Researcher: Our starting design is a minibinder against a TRAM domain-containing protein from Actinomycetes.

Target: MSAVLDGLHPAPGERIADLYAGAGLFTVPLARAVGPEGSVLSVEGAPGTSRDARRNLHGQDHVSIVQGRVDAVLGRWSEPLDAVLLDPPRAGAGKKVVRQIVQARPRAVGYVSCDPASFARDLGYFLAAGWSLDTLRVLDLYPHTHHMESFARLLPPPA

Starting design: MKVLAMYESERFNSVTAFIEDDDGNLAIVRYDKDADFDGDPILFIYYTNGSTVKYTDKDEAEALIDYLRRLAR

A model of the two together, with the target as the first chain:
Amino acid sequence: MSAVLDGLHPAPGERIADLYAGAGLFTVPLARAVGPEGSVLSVEGAPGTSRDARRNLHGQDHVSIVQGRVDAVLGRWSEPLDAVLLDPPRAGAGKKVVRQIVQARPRAVGYVSCDPASFARDLGYFLAAGWSLDTLRVLDLYPHTHHMESFARLLPPPA
Amino acid sequence: MKVLAMYESERFNSVTAFIEDDDGNLAIVRYDKDADFDGDPILFIYYTNGSTVKYTDKDEAEALIDYLRRLAR
């Protein structure tokens, strides 16, 4: 069980978004953790990567694999989200995506980053929206890469 | 200045630190010990406000990392 999932604490019945999901490496254990009464929205822009995710998750009725830009998918998504995990590219998620996540008001956000510059910038957007940083870690999630990953758990401001 | 978390990687020969300055600004420090081009930055401080501080001098970068190590203990 990865430290990322432990940080996010997915629970049975929850609705969780896995943004920039790639081939579904986090989507698979998230789907297992929330179970058939929960759901996972898995978003990835790359068509080849989305085909790999669909293959890995075939038969999982509570998982929605969506190919598309994250901001476009979130802009039309109307279901509640209990938690959000994002693993954006080196450029980061950007201000629009962060604002969309903030507006959805999940109980927690997990942010996995391979680039400290975009990570700091995106964290700044969450902090400016009143969110707090609860957990910071450096992880070796992708052993065939030459970069360490960083992980942050972000919590919404009190209601 | 506070050190919120600090990781030294032998595999990547690098240091990553999360810091908060005296004004409450959050930043990420990344030091790559294997940087091999003279004059290129080897240590970066990325502030969440968008500012970046760069070090090209190894002695200055090591001094900063040593300072952060003392704060993290």

How does it sit?

Modeller: Its sheet covers the target's helix around Phe119 and strand around Val138, while binder Arg11 and Phe12 meet the loop from Asp140 to Met148. Residues numbered above 73 are always the target's. Every structure and binding verdict here comes from computation, with nothing measured.

Researcher: Take Y7I, R30E and Y46F. Tyr7 touches Val138; Arg30 and Tyr46 touch Pro116. Would this design improve on the start, our first reference?

Modeller: No, it's a predicted setback. Those contacts survive and Ile7 adds Met148, so the packing doesn't explain it.

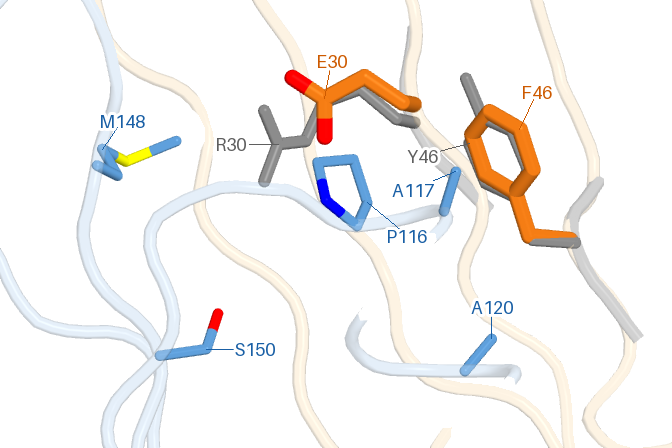
Y46F and R30E near target Pro116 and Ala117, with old side chains gray, new ones orange and target residues blue. Here and below, any dashes link polar atoms that lie close in one sampled model; the description keeps to bonds found in a majority of the models.

Researcher: Do F12H, R30Q and Y46M weaken binding? Phe12 rests against His146, His147 and Met148.

Modeller: Yes, predicted binding is far weaker, with no reliable placement. Disturbing both the loop and the Pro116 patch may be too much.

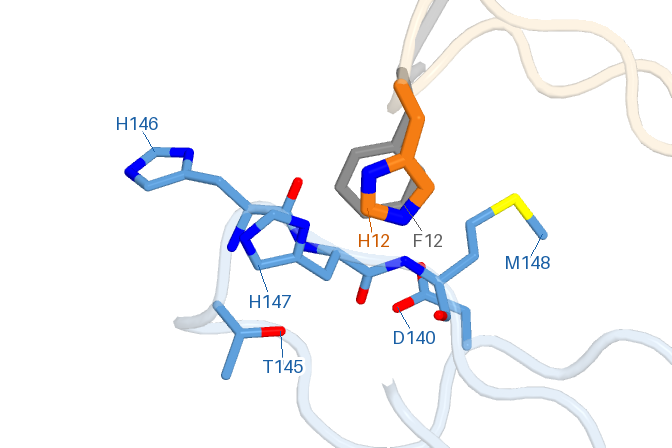
F12H overlaid on the reference pose, near target His146, His147 and Met148.

Researcher: Next, F12L, Y46F and T52I; Thr52 has no lasting contact. True or false: binding weakens.

Modeller: False; predicted binding barely shifts. Leu12 and Phe46 keep their partners, suggesting that neither the ring at 12 nor the hydroxyl at 46 is essential.

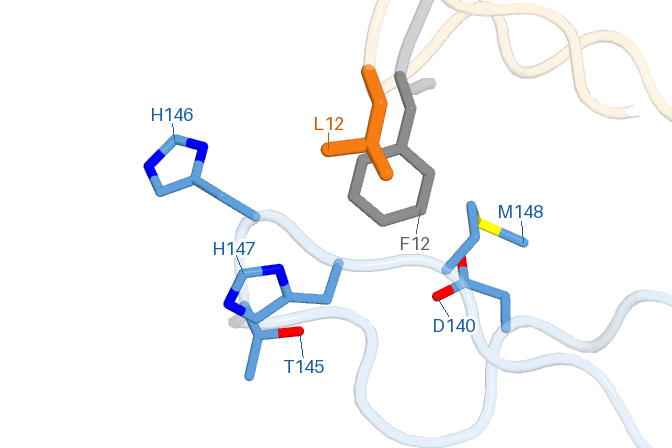
F12L beside target His146, His147 and Met148.

Researcher: Would R11M, F18L and Y47A be an improvement? Arg11 forms a salt bridge with Asp140, Phe18 contacts Phe119, Leu136 and Val138, and Tyr47 grazes Ala120.

Modeller: No, a large predicted setback, without a dependable pose. Losing the charge or the ring could be responsible.

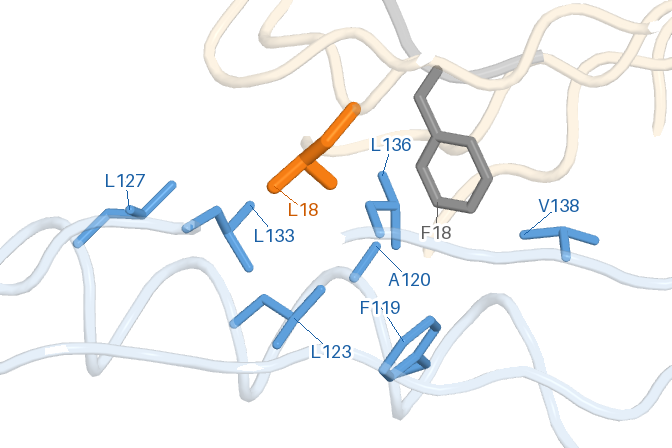
F18L near target Phe119, Leu136 and Val138.

Researcher: Do A5D, Y7K and T16L weaken it? Ala5 brushes Leu136; Tyr7 and Thr16 touch Val138.

Modeller: No, predicted binding is stronger, and this becomes the reference. Asp5 meets Arg137 and hydrogen-bonds to Val138's backbone, Lys7 keeps Val138, and Leu16 spans Pro116, Val138 and Met148. Polar anchoring and fuller hydrophobic packing may both help.

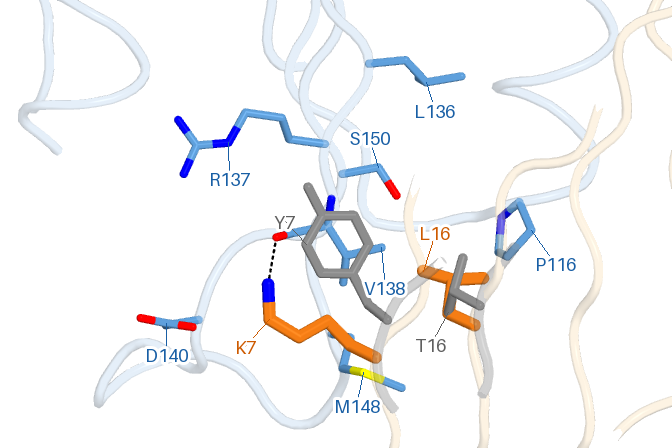
T16L and Y7K around target Pro116, Val138 and Met148.

Researcher: Now K7M, F12Q and I28V. Lys7 touches Val138, Phe12 the loop histidines, and Ile28 Phe119 and Ala120. True or false: binding weakens.

Modeller: False, it's predicted to strengthen, so all three carry forward. Met7 adds Leu139 and Met148, Gln12 hydrogen-bonds to His147 and Met148's backbone, and Val28 adds Pro116. Methionine's flexible, nonpolar chain plausibly suits that surface.

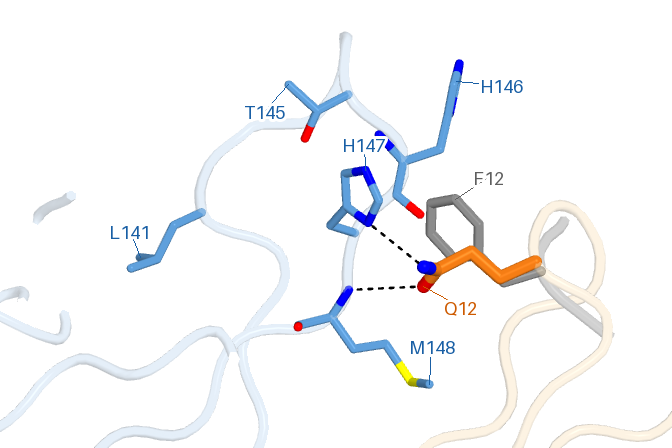
F12Q beside target His147 and Met148.

Researcher: Would R11D, F18L and Y46W beat that reference? Arg11 now touches His146, Phe18 lies between Phe119 and the strand, and Tyr46 covers Pro116 and Ala117.

Modeller: No, it's a large predicted setback with no trustworthy pose. Asp11 might repel Asp140, though the other edits could matter equally.

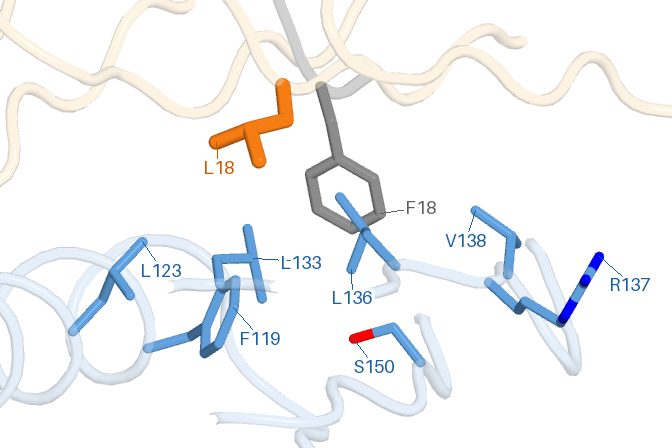
F18L near target Phe119, Arg137 and Ser150.

Researcher: Do R11K, L16F and Y47K weaken it? The old residues touch His146, the Pro116–Val138–Met148 patch and, faintly, Ala120, respectively.

Modeller: Yes, greatly, in the prediction. Lys11 only skims the loop and Phe16 retains just Met148. Charge alone may not replace arginine, and a ring may fit poorly at 16.

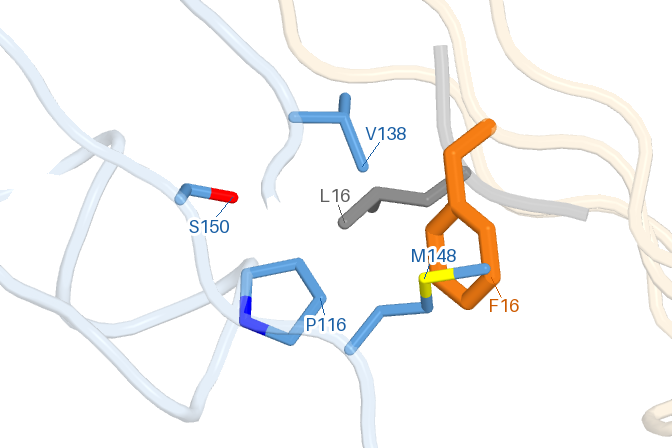
L16F among target Pro116, Val138 and Met148.

Researcher: Consider D5G, Q12H and F18I. Asp5 and Gln12 hydrogen-bond to strand and loop, and Phe18 reaches Ser150. True or false: binding weakens.

Modeller: True, it's predicted to be far weaker. The pose shifts, those hydrogen bonds vanish, and Ile18 moves toward Leu123 and Leu133, suggesting lost anchoring along the strand.

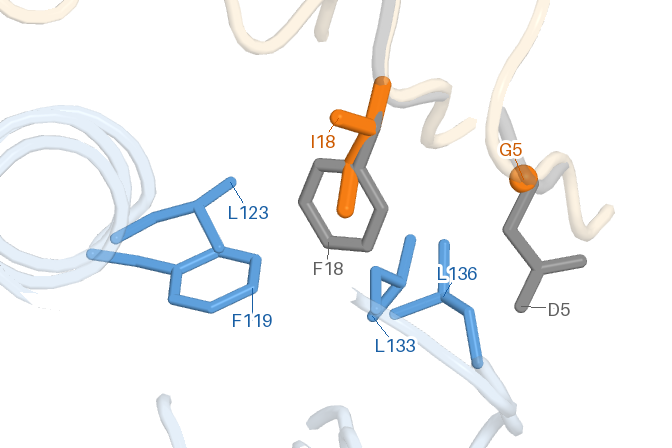
F18I and D5G near target Phe119 and Leu136, with the old binder overlaid on the new pose.

Researcher: Would Q12G, F18I and L26M improve things? Gln12 holds His147, Phe18 sits against Phe119 and Val138, and Leu26 grazes Leu127 and Leu133.

Modeller: No, a large predicted setback. Met26 contacts Leu127, but Gly12 lets go of the loop and Ile18 keeps only Leu136, plus Leu133. The small gain probably can't offset the losses.

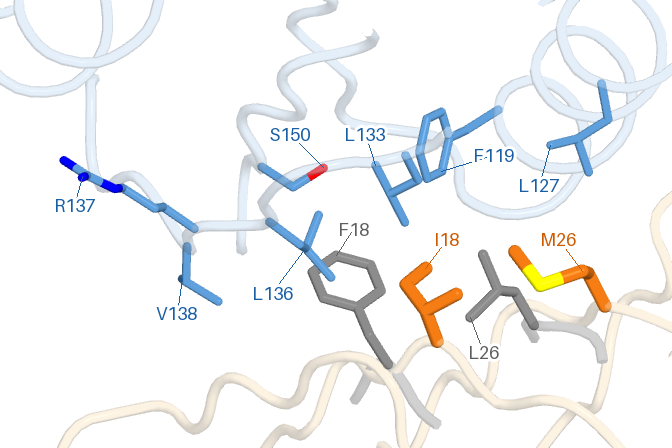
F18I and L26M near target Leu127, Leu133 and Leu136.

Researcher: Do E8L, S14R and V15A weaken it? All three old residues just brush Met148.

Modeller: No, predicted binding is essentially unchanged, and the reference stays. The replacements remain peripheral, which likely explains it.

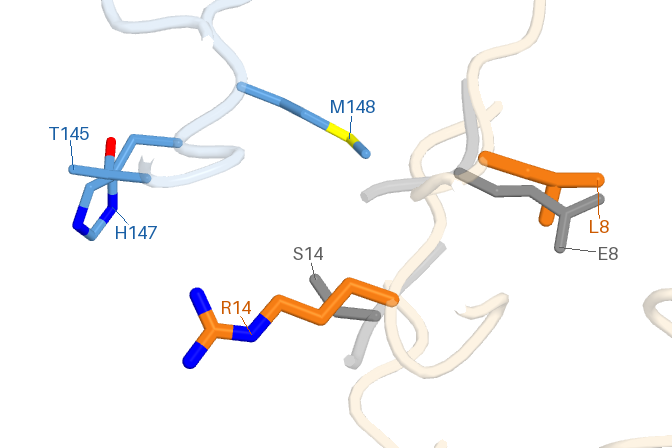
S14R and E8L near target His147 and Met148.

Researcher: Then L4N, D5Y and L16Y. Leu4 grazes Leu136, while Asp5 and Leu16 both engage Val138. True or false: binding weakens.

Modeller: True, far weaker as modelled. Tyr16 hydrogen-bonds to Ser150, but the pose shifts, Tyr5 bonds to Leu136's backbone instead, and Met7 loses Leu139 and Met148. The bulky rings may displace the sheet.

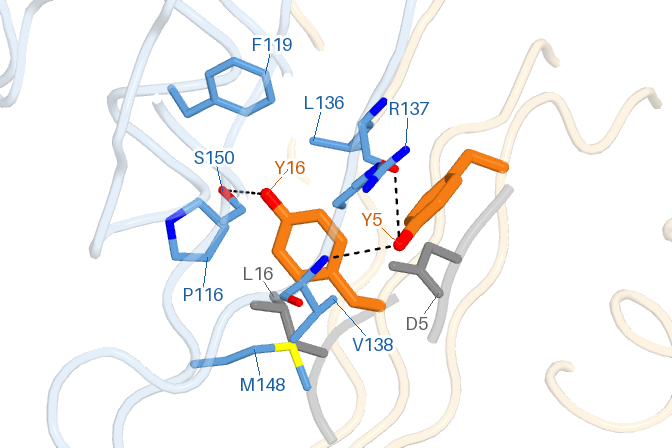
L16Y and D5Y near target Leu136, Val138 and Ser150.

Researcher: Would Q12I and F18H improve on the reference? Gln12 hydrogen-bonds to the loop; Phe18 contacts Phe119, Leu136 through Val138, and Ser150.

Modeller: Yes, a predicted improvement, making this the reference. Ile12 lies against His146, His147 and Met148, and Arg11 regains its Asp140 salt bridge. His18 keeps most of the ring's packing while hydrogen-bonding to Ser150 and Arg137's backbone. A polar ring seems to suit this partly polar site, though neither edit is isolated.

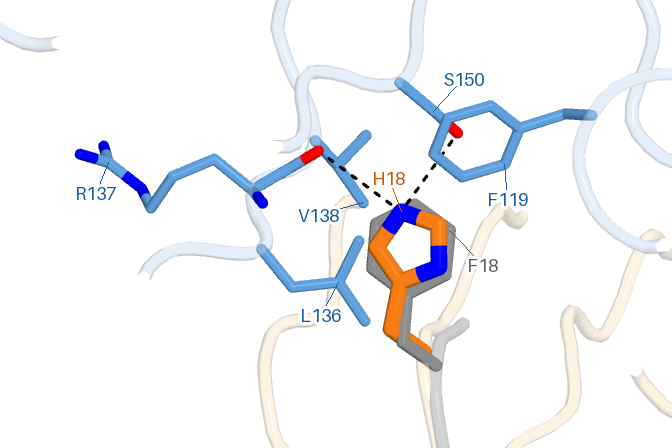
F18H among target Phe119, Arg137 and Ser150.

Researcher: Do D5G and L26W weaken it? Asp5 now pairs with Arg137 and Val138's backbone; Leu26 skims Leu127 and Leu133.

Modeller: Yes, predicted binding is far weaker. Trp26 reaches Leu133 and Leu136, but Gly5 loses the salt bridge and hydrogen bond, a likely cost.

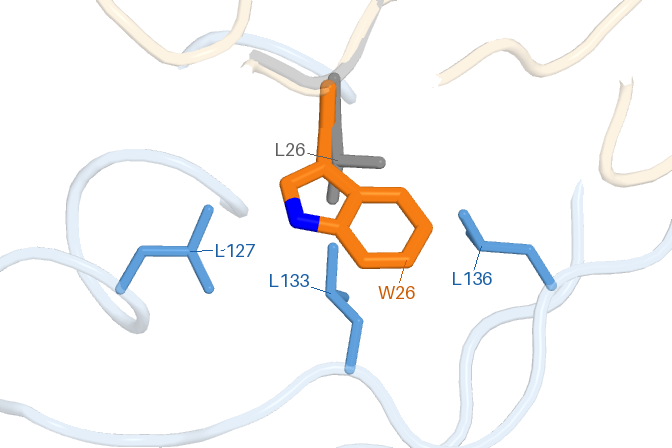
L26W near target Leu133 and Leu136.

Researcher: Take M7I, S9K and A17K. Met7 covers Val138, Leu139 and Met148, Ser9 touches Met148, and Ala17 grazes Val138. True or false: binding weakens.

Modeller: True, it's predicted to weaken greatly, with no convincing pose. Branched isoleucine or the added lysines may fit badly on this nonpolar patch.

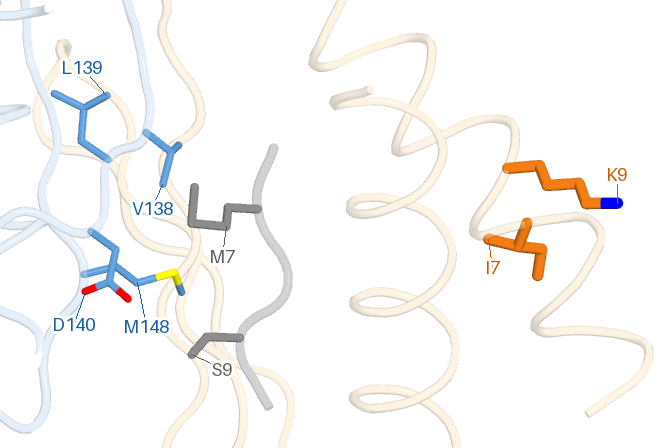
M7I and S9K overlaid on the reference pose, near target Val138 and Met148.

Researcher: Would D34S, Y55I and D59K be an improvement? None of the old residues holds a target contact.

Modeller: No, it's predicted to be a lateral change, presumably because the new ones don't either.

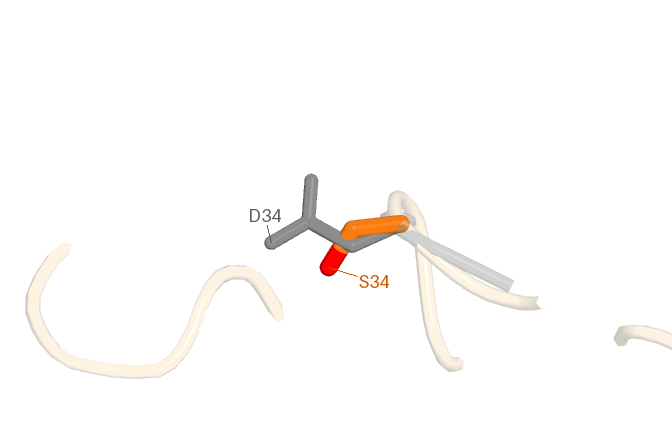
D34S, with no target residue close enough to draw.

Researcher: Which design is best overall?

Modeller: The reference that introduced Q12I and F18H, predicted to bind far better than the start, with a confidently modelled interface. Its net edits are A5D, Y7M, F12I, T16L, F18H and I28V.

Final design: MKVLDMMESERINSVLAHIEDDDGNLAVVRYDKDADFDGDPILFIYYTNGSTVKYTDKDEAEALIDYLRRLAR

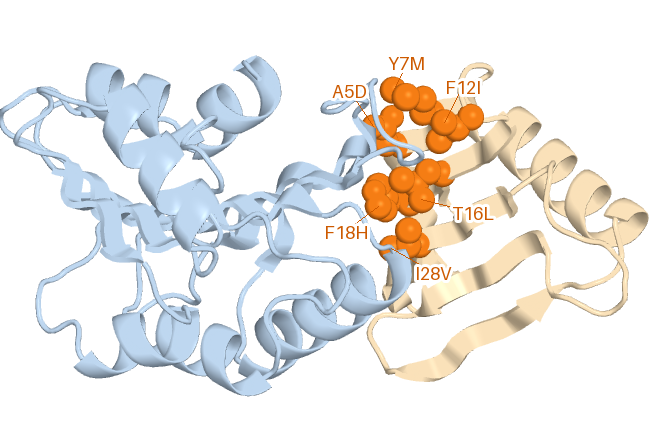
The final complex, target pale blue and binder pale orange, with side chains that differ from the start as orange spheres.

Researcher: What does this target want from a binder?

Modeller: The predictions favor nonpolar packing framed by polar anchors. Met7 and Leu16 cover Val138 and Met148, while Val28, Tyr46 and Thr48 cover the helix. Asp5 pairs with Arg137, and Arg11 with Asp140. Position 18 suits a flat ring, with histidine adding hydrogen bonds, and position 12 accepts hydrophobic side chains or glutamine against the loop.

They disfavor replacing Asp5 or Arg11, isoleucine at 7, histidine or glycine at 12, aromatics at 16, and leucine or isoleucine at 18. Because edits always come in groups, each preference is an inference.